Nanobody substitutions against a Patescibacteria polymerase nucleotidyl transferase domain-containing protein

Target sequence: MGKIRTIKIIKKYAEKLKKEKFPFSSVYFFGSRVKGTNHKDSDIDVAVISSKFKNHFGKNSLKLWELRRDIDYRIEPHGFTEKDFANNADPFAYEIRKTGIKVA

Starting nanobody, numbered sequentially along the chain: QVQLQESGGGLVQAGGSLRLSCAASGSISSIRVAGWYRQAPGKQRELVAVIGRVFTNYADSVKGRFTISRDNAKNTVYLQMDSLRPEDTAVYYCNAELRGDPDKEYWGQGTQVTVSS

Every structure and outcome here is a computed prediction, and none comes from a laboratory measurement.

Round 1. p.Asn57Val, in CDR2, is predicted to leave binding about the same. The starting nanobody cannot be placed reliably on the target, so there are no earlier contacts to compare. In the variant, Val57 lies against the target's helical residues Ser61 and Leu62, but this small nonpolar contact brings no clear gain. The starting design remains the parent sequence.

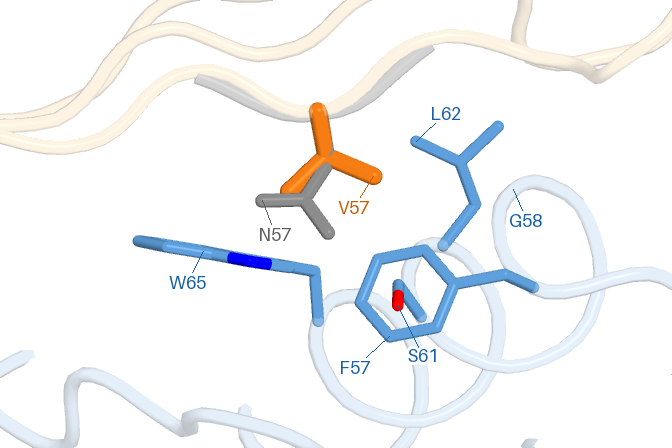
Close-up of p.Asn57Val near target Ser61, Leu62 and Trp65, with the old side chain in gray, the new one in orange and target residues in blue. Only one of the repeated predictions is pictured each time, with dashes for its possible hydrogen bonds; the text counts only contacts that most of the models share.

Round 2. p.Asp103Pro, in CDR3, is predicted to strengthen binding greatly. Where the parent sequence has no dependable pose, the variant sets Pro103 against Tyr73 in a target loop. Proline offers a nonpolar ring that suits an aromatic neighbor, and it restricts the backbone, so it may both improve packing and steady CDR3. This variant becomes the parent sequence.

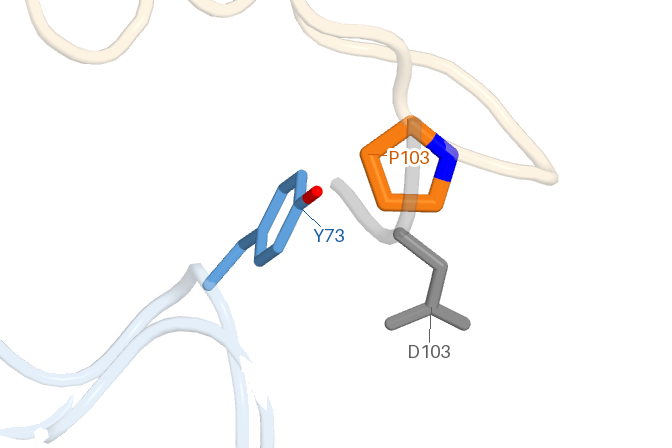
Close-up of p.Asp103Pro with target Tyr73.

Round 3. p.Asn95His, at the base of CDR3, is predicted to weaken binding. Histidine hydrogen-bonds to target Arg69, just as asparagine does, and the differences appear in CDR2. The binder's Val54 gains a backbone hydrogen bond to target Glu76, while its Asn57 gives up packing and hydrogen bonding with target Trp65 and bonds to target Ser61. Loosening the hold on Trp65 may be the cost. Asn95 stays.

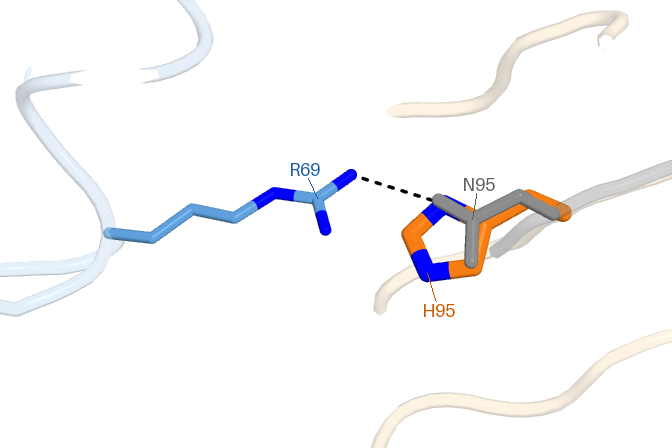
Close-up of p.Asn95His with target Arg69.

Round 4. With p.Gly52Leu, in CDR2, predicted binding weakens sharply. Gly52 makes only glancing contact with target Trp65 and Glu76, and the leucine variant has no reliable pose. A glycine with few contacts can still matter: it may let the loop approach closely, or adopt a backbone shape that other residues resist. The substitution is discarded.

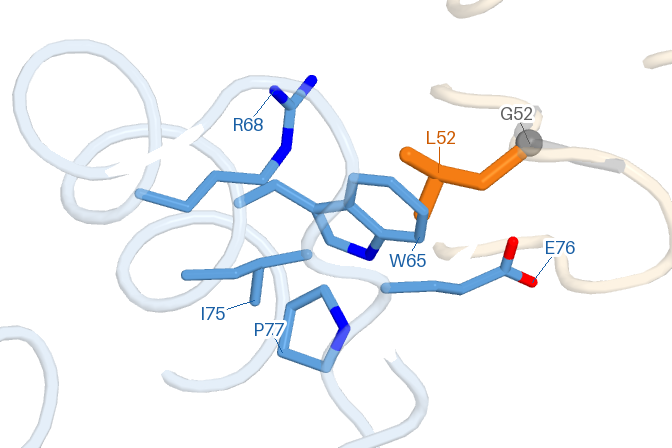
Close-up of p.Gly52Leu, laid onto the earlier design's pose, with target Trp65, Arg68 and Glu76.

Round 5. p.Arg99Tyr, in CDR3, is predicted to weaken binding severely. Arg99 only brushes Asp41 in a target loop, whereas tyrosine rests against it; elsewhere, the binder's framework Asp60 loses contact with target Gly58. Closer contact is no help here. A likely reason is that tyrosine removes a positive charge near the target's acidic Asp41 and Asp43. The parent sequence is unchanged.

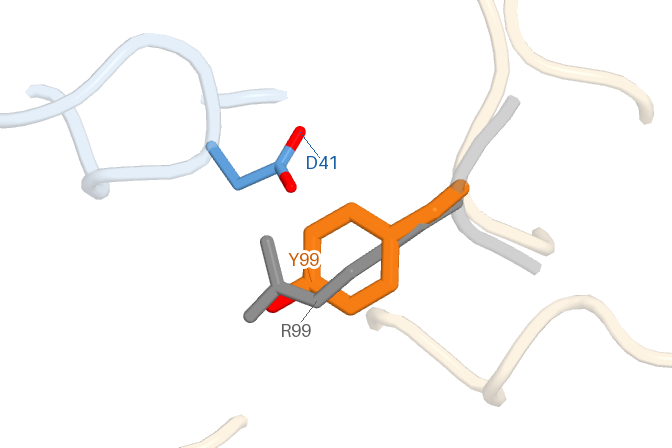
Close-up of p.Arg99Tyr with target Asp41.

Round 6. p.Gly52Glu + p.Arg53Leu, both in CDR2, is predicted to weaken binding by a large margin. In the parent sequence, Gly52 skirts target Trp65 and Glu76, while Arg53 forms a salt bridge with target Asp43 and a backbone hydrogen bond to Glu76. The variant cannot be placed with confidence. Adding an acid near Glu76 and removing the partner of Asp43 could each do harm, and their effects cannot be separated. Neither substitution is kept.

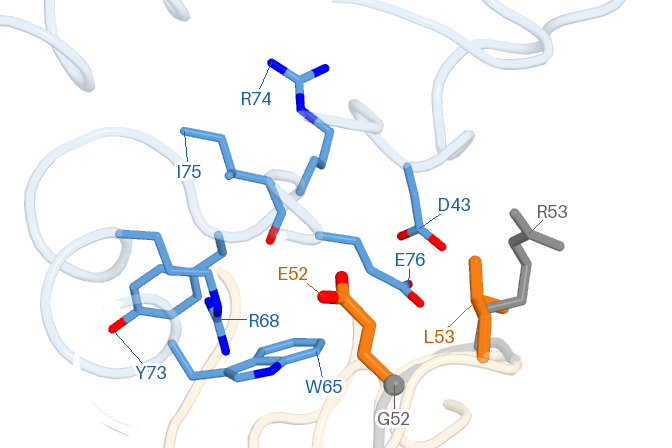
Close-up of p.Gly52Glu + p.Arg53Leu, laid onto the earlier design's pose, with target Asp43, Trp65 and Glu76.

Round 7. For p.Arg99Ser, the prediction is much weaker binding. The light contact of Arg99 with target Asp41 gives way to a complex with no dependable pose. Both a large aromatic and a small polar replacement now fare badly, which suggests that arginine's charge, perhaps along with its reach, matters beside this acidic loop. Arg99 is retained.

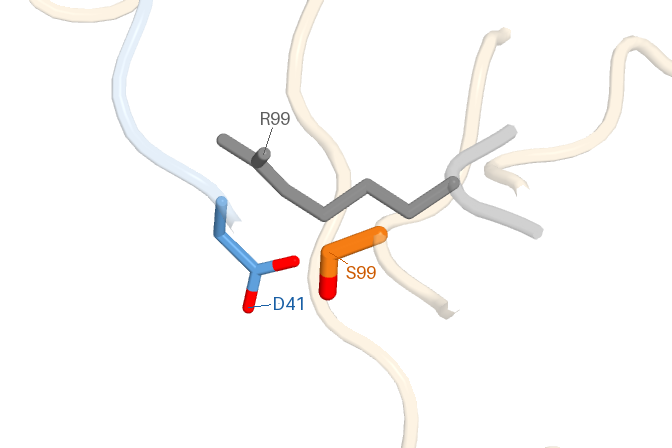
Close-up of p.Arg99Ser with target Asp41.

Round 8. p.Val50Pro, at the start of CDR2, is predicted to weaken binding greatly. Val50 sits against Leu62 and Trp65, a hydrophobic patch on the target helix, and the proline variant yields no trustworthy placement. Proline is also nonpolar, but it lacks a backbone NH and fits poorly in a strand, so it may distort the support for CDR2. Valine stays.

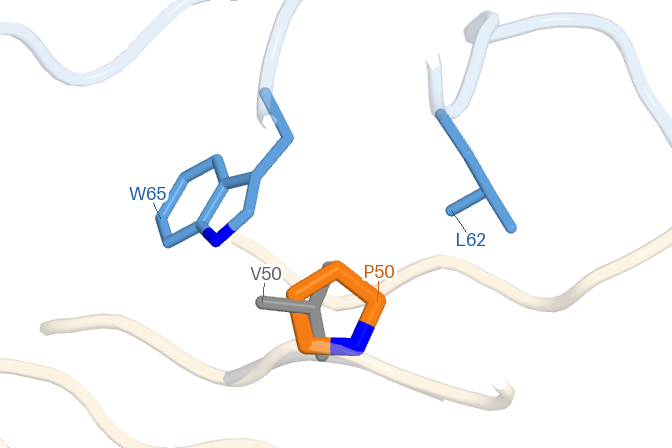
Close-up of p.Val50Pro with target Leu62 and Trp65.

Round 9. p.Phe55Ala, in CDR2, is predicted to strengthen binding greatly. Phe55 lies against target Glu76, His78 and Phe92. Alanine leaves the latter two, contacts target Trp65 and Glu76, and makes a backbone hydrogen bond to Glu76. The binder's Val54 also gains a backbone bond to Glu76, although its Arg32 loses contact with target Tyr73. Removing the ring probably lets the CDR2 backbone settle against the target strand. Ala55 joins Pro103 in the parent sequence.

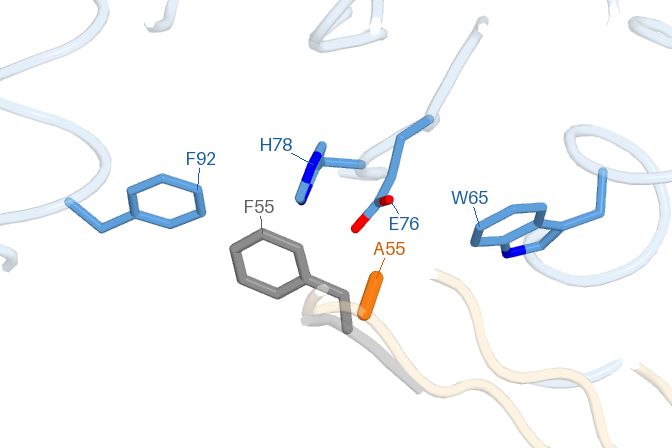
Close-up of p.Phe55Ala with target Trp65, Glu76, His78 and Phe92.

Round 10. Predicted binding weakens with p.Asn57Ile. Asn57 contacts target Ser61 and Trp65 and hydrogen-bonds to the tryptophan. Isoleucine touches both and reaches target Leu62, but its side chain cannot make that bond. The binder's Asp101 gains a salt bridge to target Lys40, yet the design still falls behind, suggesting that the polar contact is worth more than added hydrophobic surface in this pose. Asn57 stays.

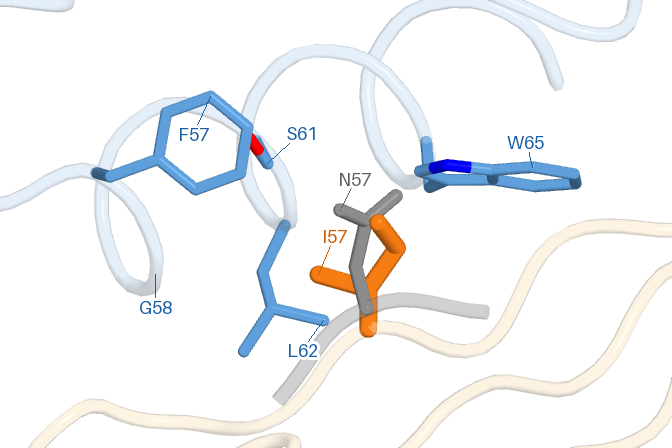
Close-up of p.Asn57Ile with target Ser61, Leu62 and Trp65.

Round 11. p.Ala59Phe + p.Glu97Trp, in CDR2 and CDR3 respectively, is predicted to weaken binding. Phenylalanine turns a marginal contact with target Leu62 into packing against target Lys59 and Leu62. Glu97 forms salt bridges with target Arg68 and Arg69 and lies against Tyr73, whereas tryptophan only grazes these residues. The binder's Asn95 loses its hydrogen bond to Arg69, its Arg32 gains contact with target Asp41 and Tyr73, and its Tyr37 bonds to target Glu66. Tryptophan may fit poorly, but neither substitution is tested alone, and both are dropped.

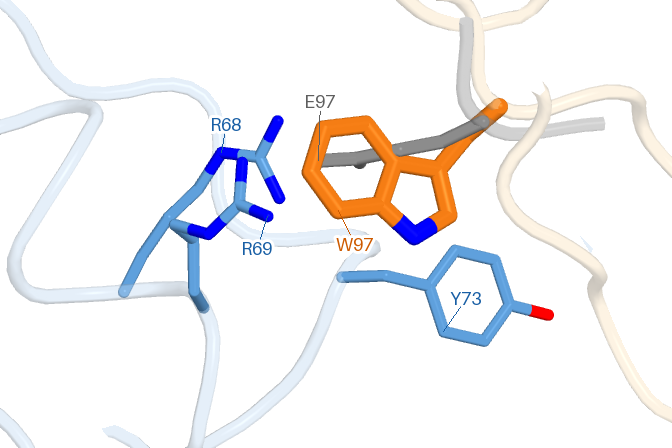
Close-up of p.Glu97Trp with target Arg68, Arg69 and Tyr73.

Round 12. p.Tyr58Glu, in CDR2, makes little difference to predicted binding. Both side chains stay at the fringe of the interface, scarcely meeting target Gly58 and Leu62, though the binder's Asn57 loses its packing against target Trp65. Tolerance of such a large chemical change suggests that this side chain contributes little. The parent sequence keeps Tyr58.

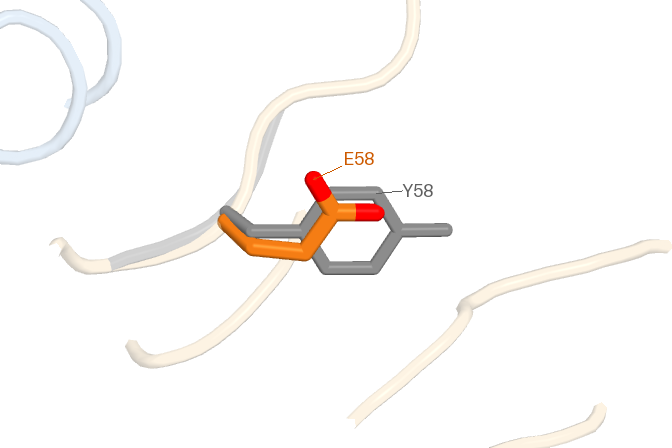
Close-up of p.Tyr58Glu, with no target residue near enough to be drawn.

Round 13. p.Asn57Leu is predicted to weaken binding sharply. Leucine contacts target Ser61 and Trp65 as asparagine does, but the hydrogen bond to Trp65 is gone. Since the side chains are similar in shape, the result points to the value of the amide. Valine's neutral result in round 1 comes from a parent sequence with no settled pose, perhaps with no such bond to lose. The contacts do not explain why leucine costs more than isoleucine. Asn57 is retained.

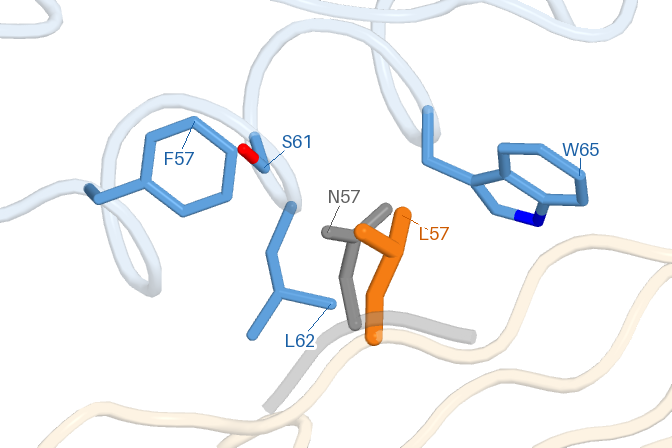
Close-up of p.Asn57Leu with target Ser61, Leu62 and Trp65.

Round 14. p.Gly52Ile brings a large predicted weakening of binding. Glycine's slight contact with target Trp65 and Glu76 is replaced by an uncertain pose, as with leucine. Isoleucine branches right next to the backbone and would be hard to accommodate if CDR2 must lie close to the target here. It is not carried forward.

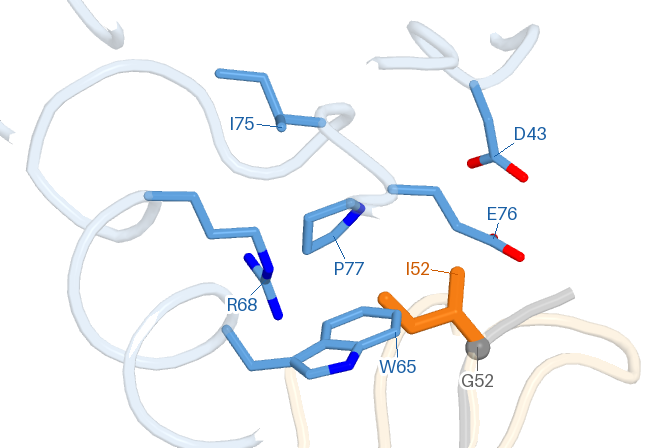
Close-up of p.Gly52Ile, laid onto the earlier design's pose, with target Trp65, Arg68 and Glu76.

Round 15. p.Gly52Phe is predicted to weaken binding greatly. An aromatic ring might in principle stack with target Trp65, which glycine only skims, but no reliable complex emerges. Every replacement tried at binder position 52 is much larger than glycine, so lack of room and a need for glycine's flexibility both remain plausible. Gly52 stays.

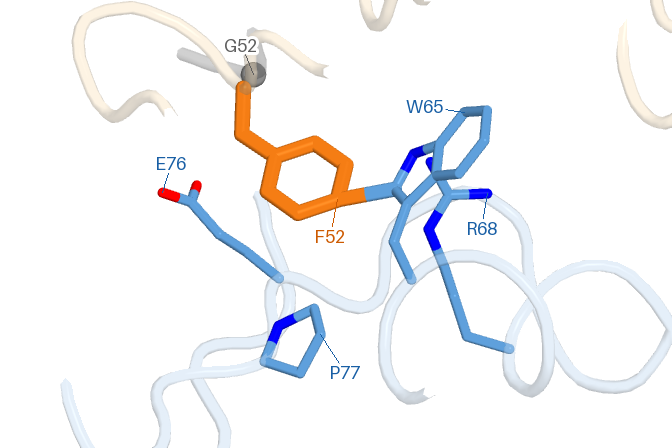
Close-up of p.Gly52Phe with target Trp65, Arg68, Glu76 and Pro77.

Round 16. With p.Arg32Lys, in CDR1, binding is predicted to weaken severely. Lysine preserves arginine's hydrogen bond to the backbone of target Asp41, its salt bridge with Asp43 and its contact with Arg74, and it also touches target Tyr73. The binder's Val54 loses its backbone hydrogen bond to target Glu76. These small differences hardly explain so large an effect, although arginine's flat guanidinium group may hold the acidic loop in a geometry that lysine cannot match. Arg32 is kept.

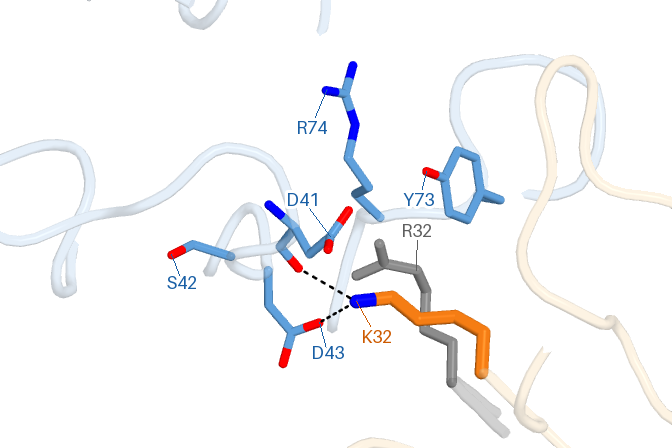
Close-up of p.Arg32Lys with target Asp41, Asp43, Tyr73 and Arg74.

Round 17. p.Val33Ala, in CDR1, is predicted to weaken binding. Valine nestles against target Trp65 and Arg68, while alanine hardly reaches either. The shorter side chain probably leaves a gap beside the tryptophan ring and gives up useful hydrophobic packing. The parent sequence retains Val33.

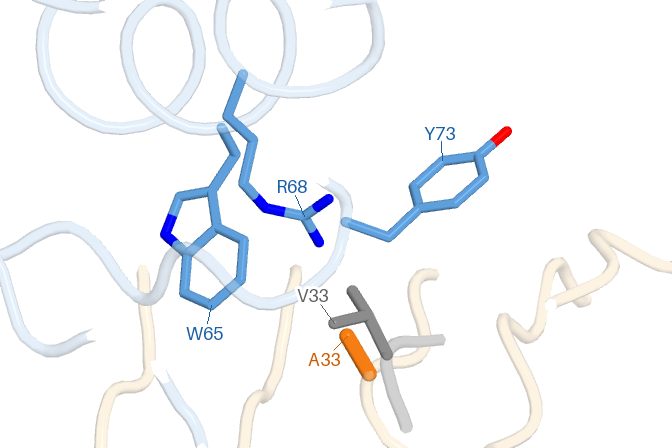
Close-up of p.Val33Ala with target Trp65, Arg68 and Tyr73.

Round 18. p.Val54Arg + p.Glu97Val, in CDR2 and CDR3 respectively, is predicted to strengthen binding. Arg54 keeps the backbone hydrogen bond to target Glu76 and extends to target His78 and Phe92, which Phe55 once contacted. Val97 stays against target Tyr73 but gives up the salt bridges to Arg68 and Arg69. The binder's Gly100 gains a backbone hydrogen bond to target Asp41. Meanwhile, binder Val33 loses packing with Arg68, Asn57 loses packing with Trp65, and Asn95 loses its bond to Arg69. The new contacts seem to outweigh these losses, though neither substitution can be credited alone. Both enter the parent sequence.

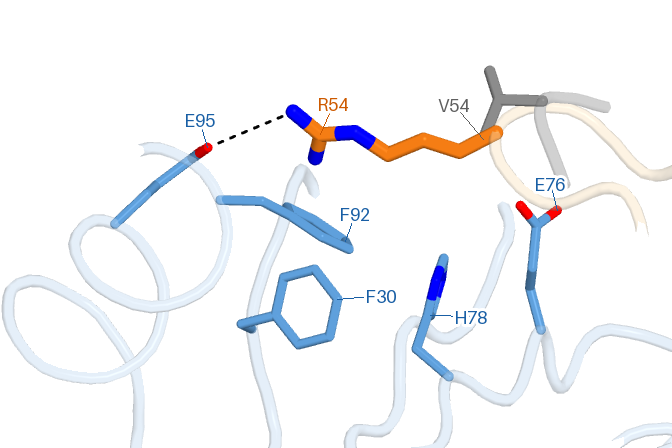
Close-up of p.Val54Arg with target Glu76, His78 and Phe92.

Round 19. p.Arg54Lys + p.Asn95Phe leaves predicted binding essentially unchanged. Lys54 retains the backbone bond to target Glu76 and exchanges contact with His78 and Phe92 for a salt bridge to target Asp45. Phe95, like Asn95 in this parent sequence, is only in marginal contact with target Arg69. The binder's Tyr37 gains a hydrogen bond to target Glu66 and packing against Arg69, and its Asn57 again lies against Trp65. The substitutions may each be neutral or may offset one another. Neither is adopted.

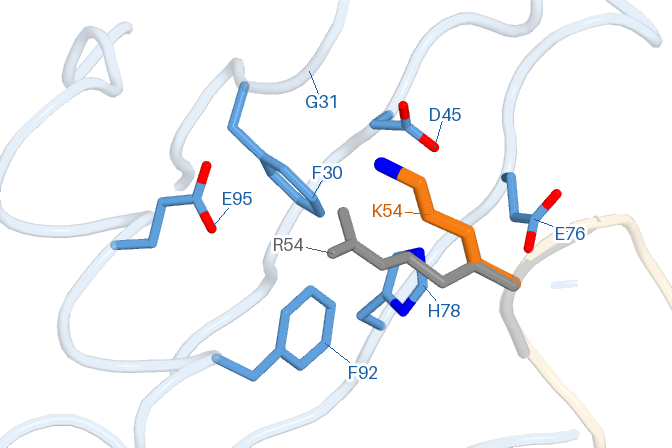
Close-up of p.Arg54Lys with target Asp45, Glu76, His78 and Phe92.

The best design overall comes from round 18 and carries p.Val54Arg + p.Phe55Ala + p.Glu97Val + p.Asp103Pro. It has a confidently modelled interface and is predicted to bind far more strongly than the starting nanobody.

Final sequence: QVQLQESGGGLVQAGGSLRLSCAASGSISSIRVAGWYRQAPGKQRELVAVIGRRATNYADSVKGRFTISRDNAKNTVYLQMDSLRPEDTAVYYCNAVLRGDPPKEYWGQGTQVTVSS

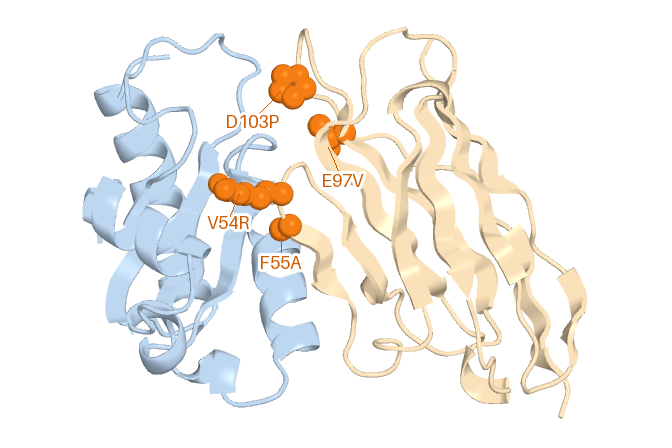
The whole final complex, with the target in pale blue, the binder in pale orange and the side chains that differ from the start as orange spheres.

Against this target, the predictions favor arginines facing the acidic patch of Asp41, Asp43 and Asp45. In the final model, binder Arg32 forms salt bridges with Asp41 and Asp43, Arg53 with Asp43 and Asp45, and Arg99 with Asp43. Even lysine is a poor replacement at position 32, and neither tyrosine nor serine serves at 99. The case for Arg53 is less direct, since it is only changed together with Gly52.

Along the target helix, the predictions favor compact hydrophobic side chains and a well-placed amide. Binder Val33 and Val50 cover Trp65, Val50 and framework Leu47 meet Leu62, and Asn57 hydrogen-bonds to Trp65. Framework Asp60 bonds to the backbone of target Gly58 and Lys59, while binder Tyr37 and Glu105 engage target Arg69.

At the target strand, the favored arrangement brings the backbone of binder residues 53 to 55 against Glu76, with glycine at 52 and a small residue at 55. Arginine at 54 reaches target His78 and Phe92, although its benefit is seen only together with Val97. In CDR3, Pro103 and Val97 give target Tyr73 small nonpolar partners, and the salt bridges of Glu97 appear dispensable in that combination.

The predictions argue against bulk at binder positions 52 and 55, proline at 50, shortening Val33, histidine at 95, and leucine or isoleucine in place of Asn57. Added contact alone is a poor guide: the favored designs preserve charge pairing and leave the CDR2 backbone room to hydrogen-bond to the target.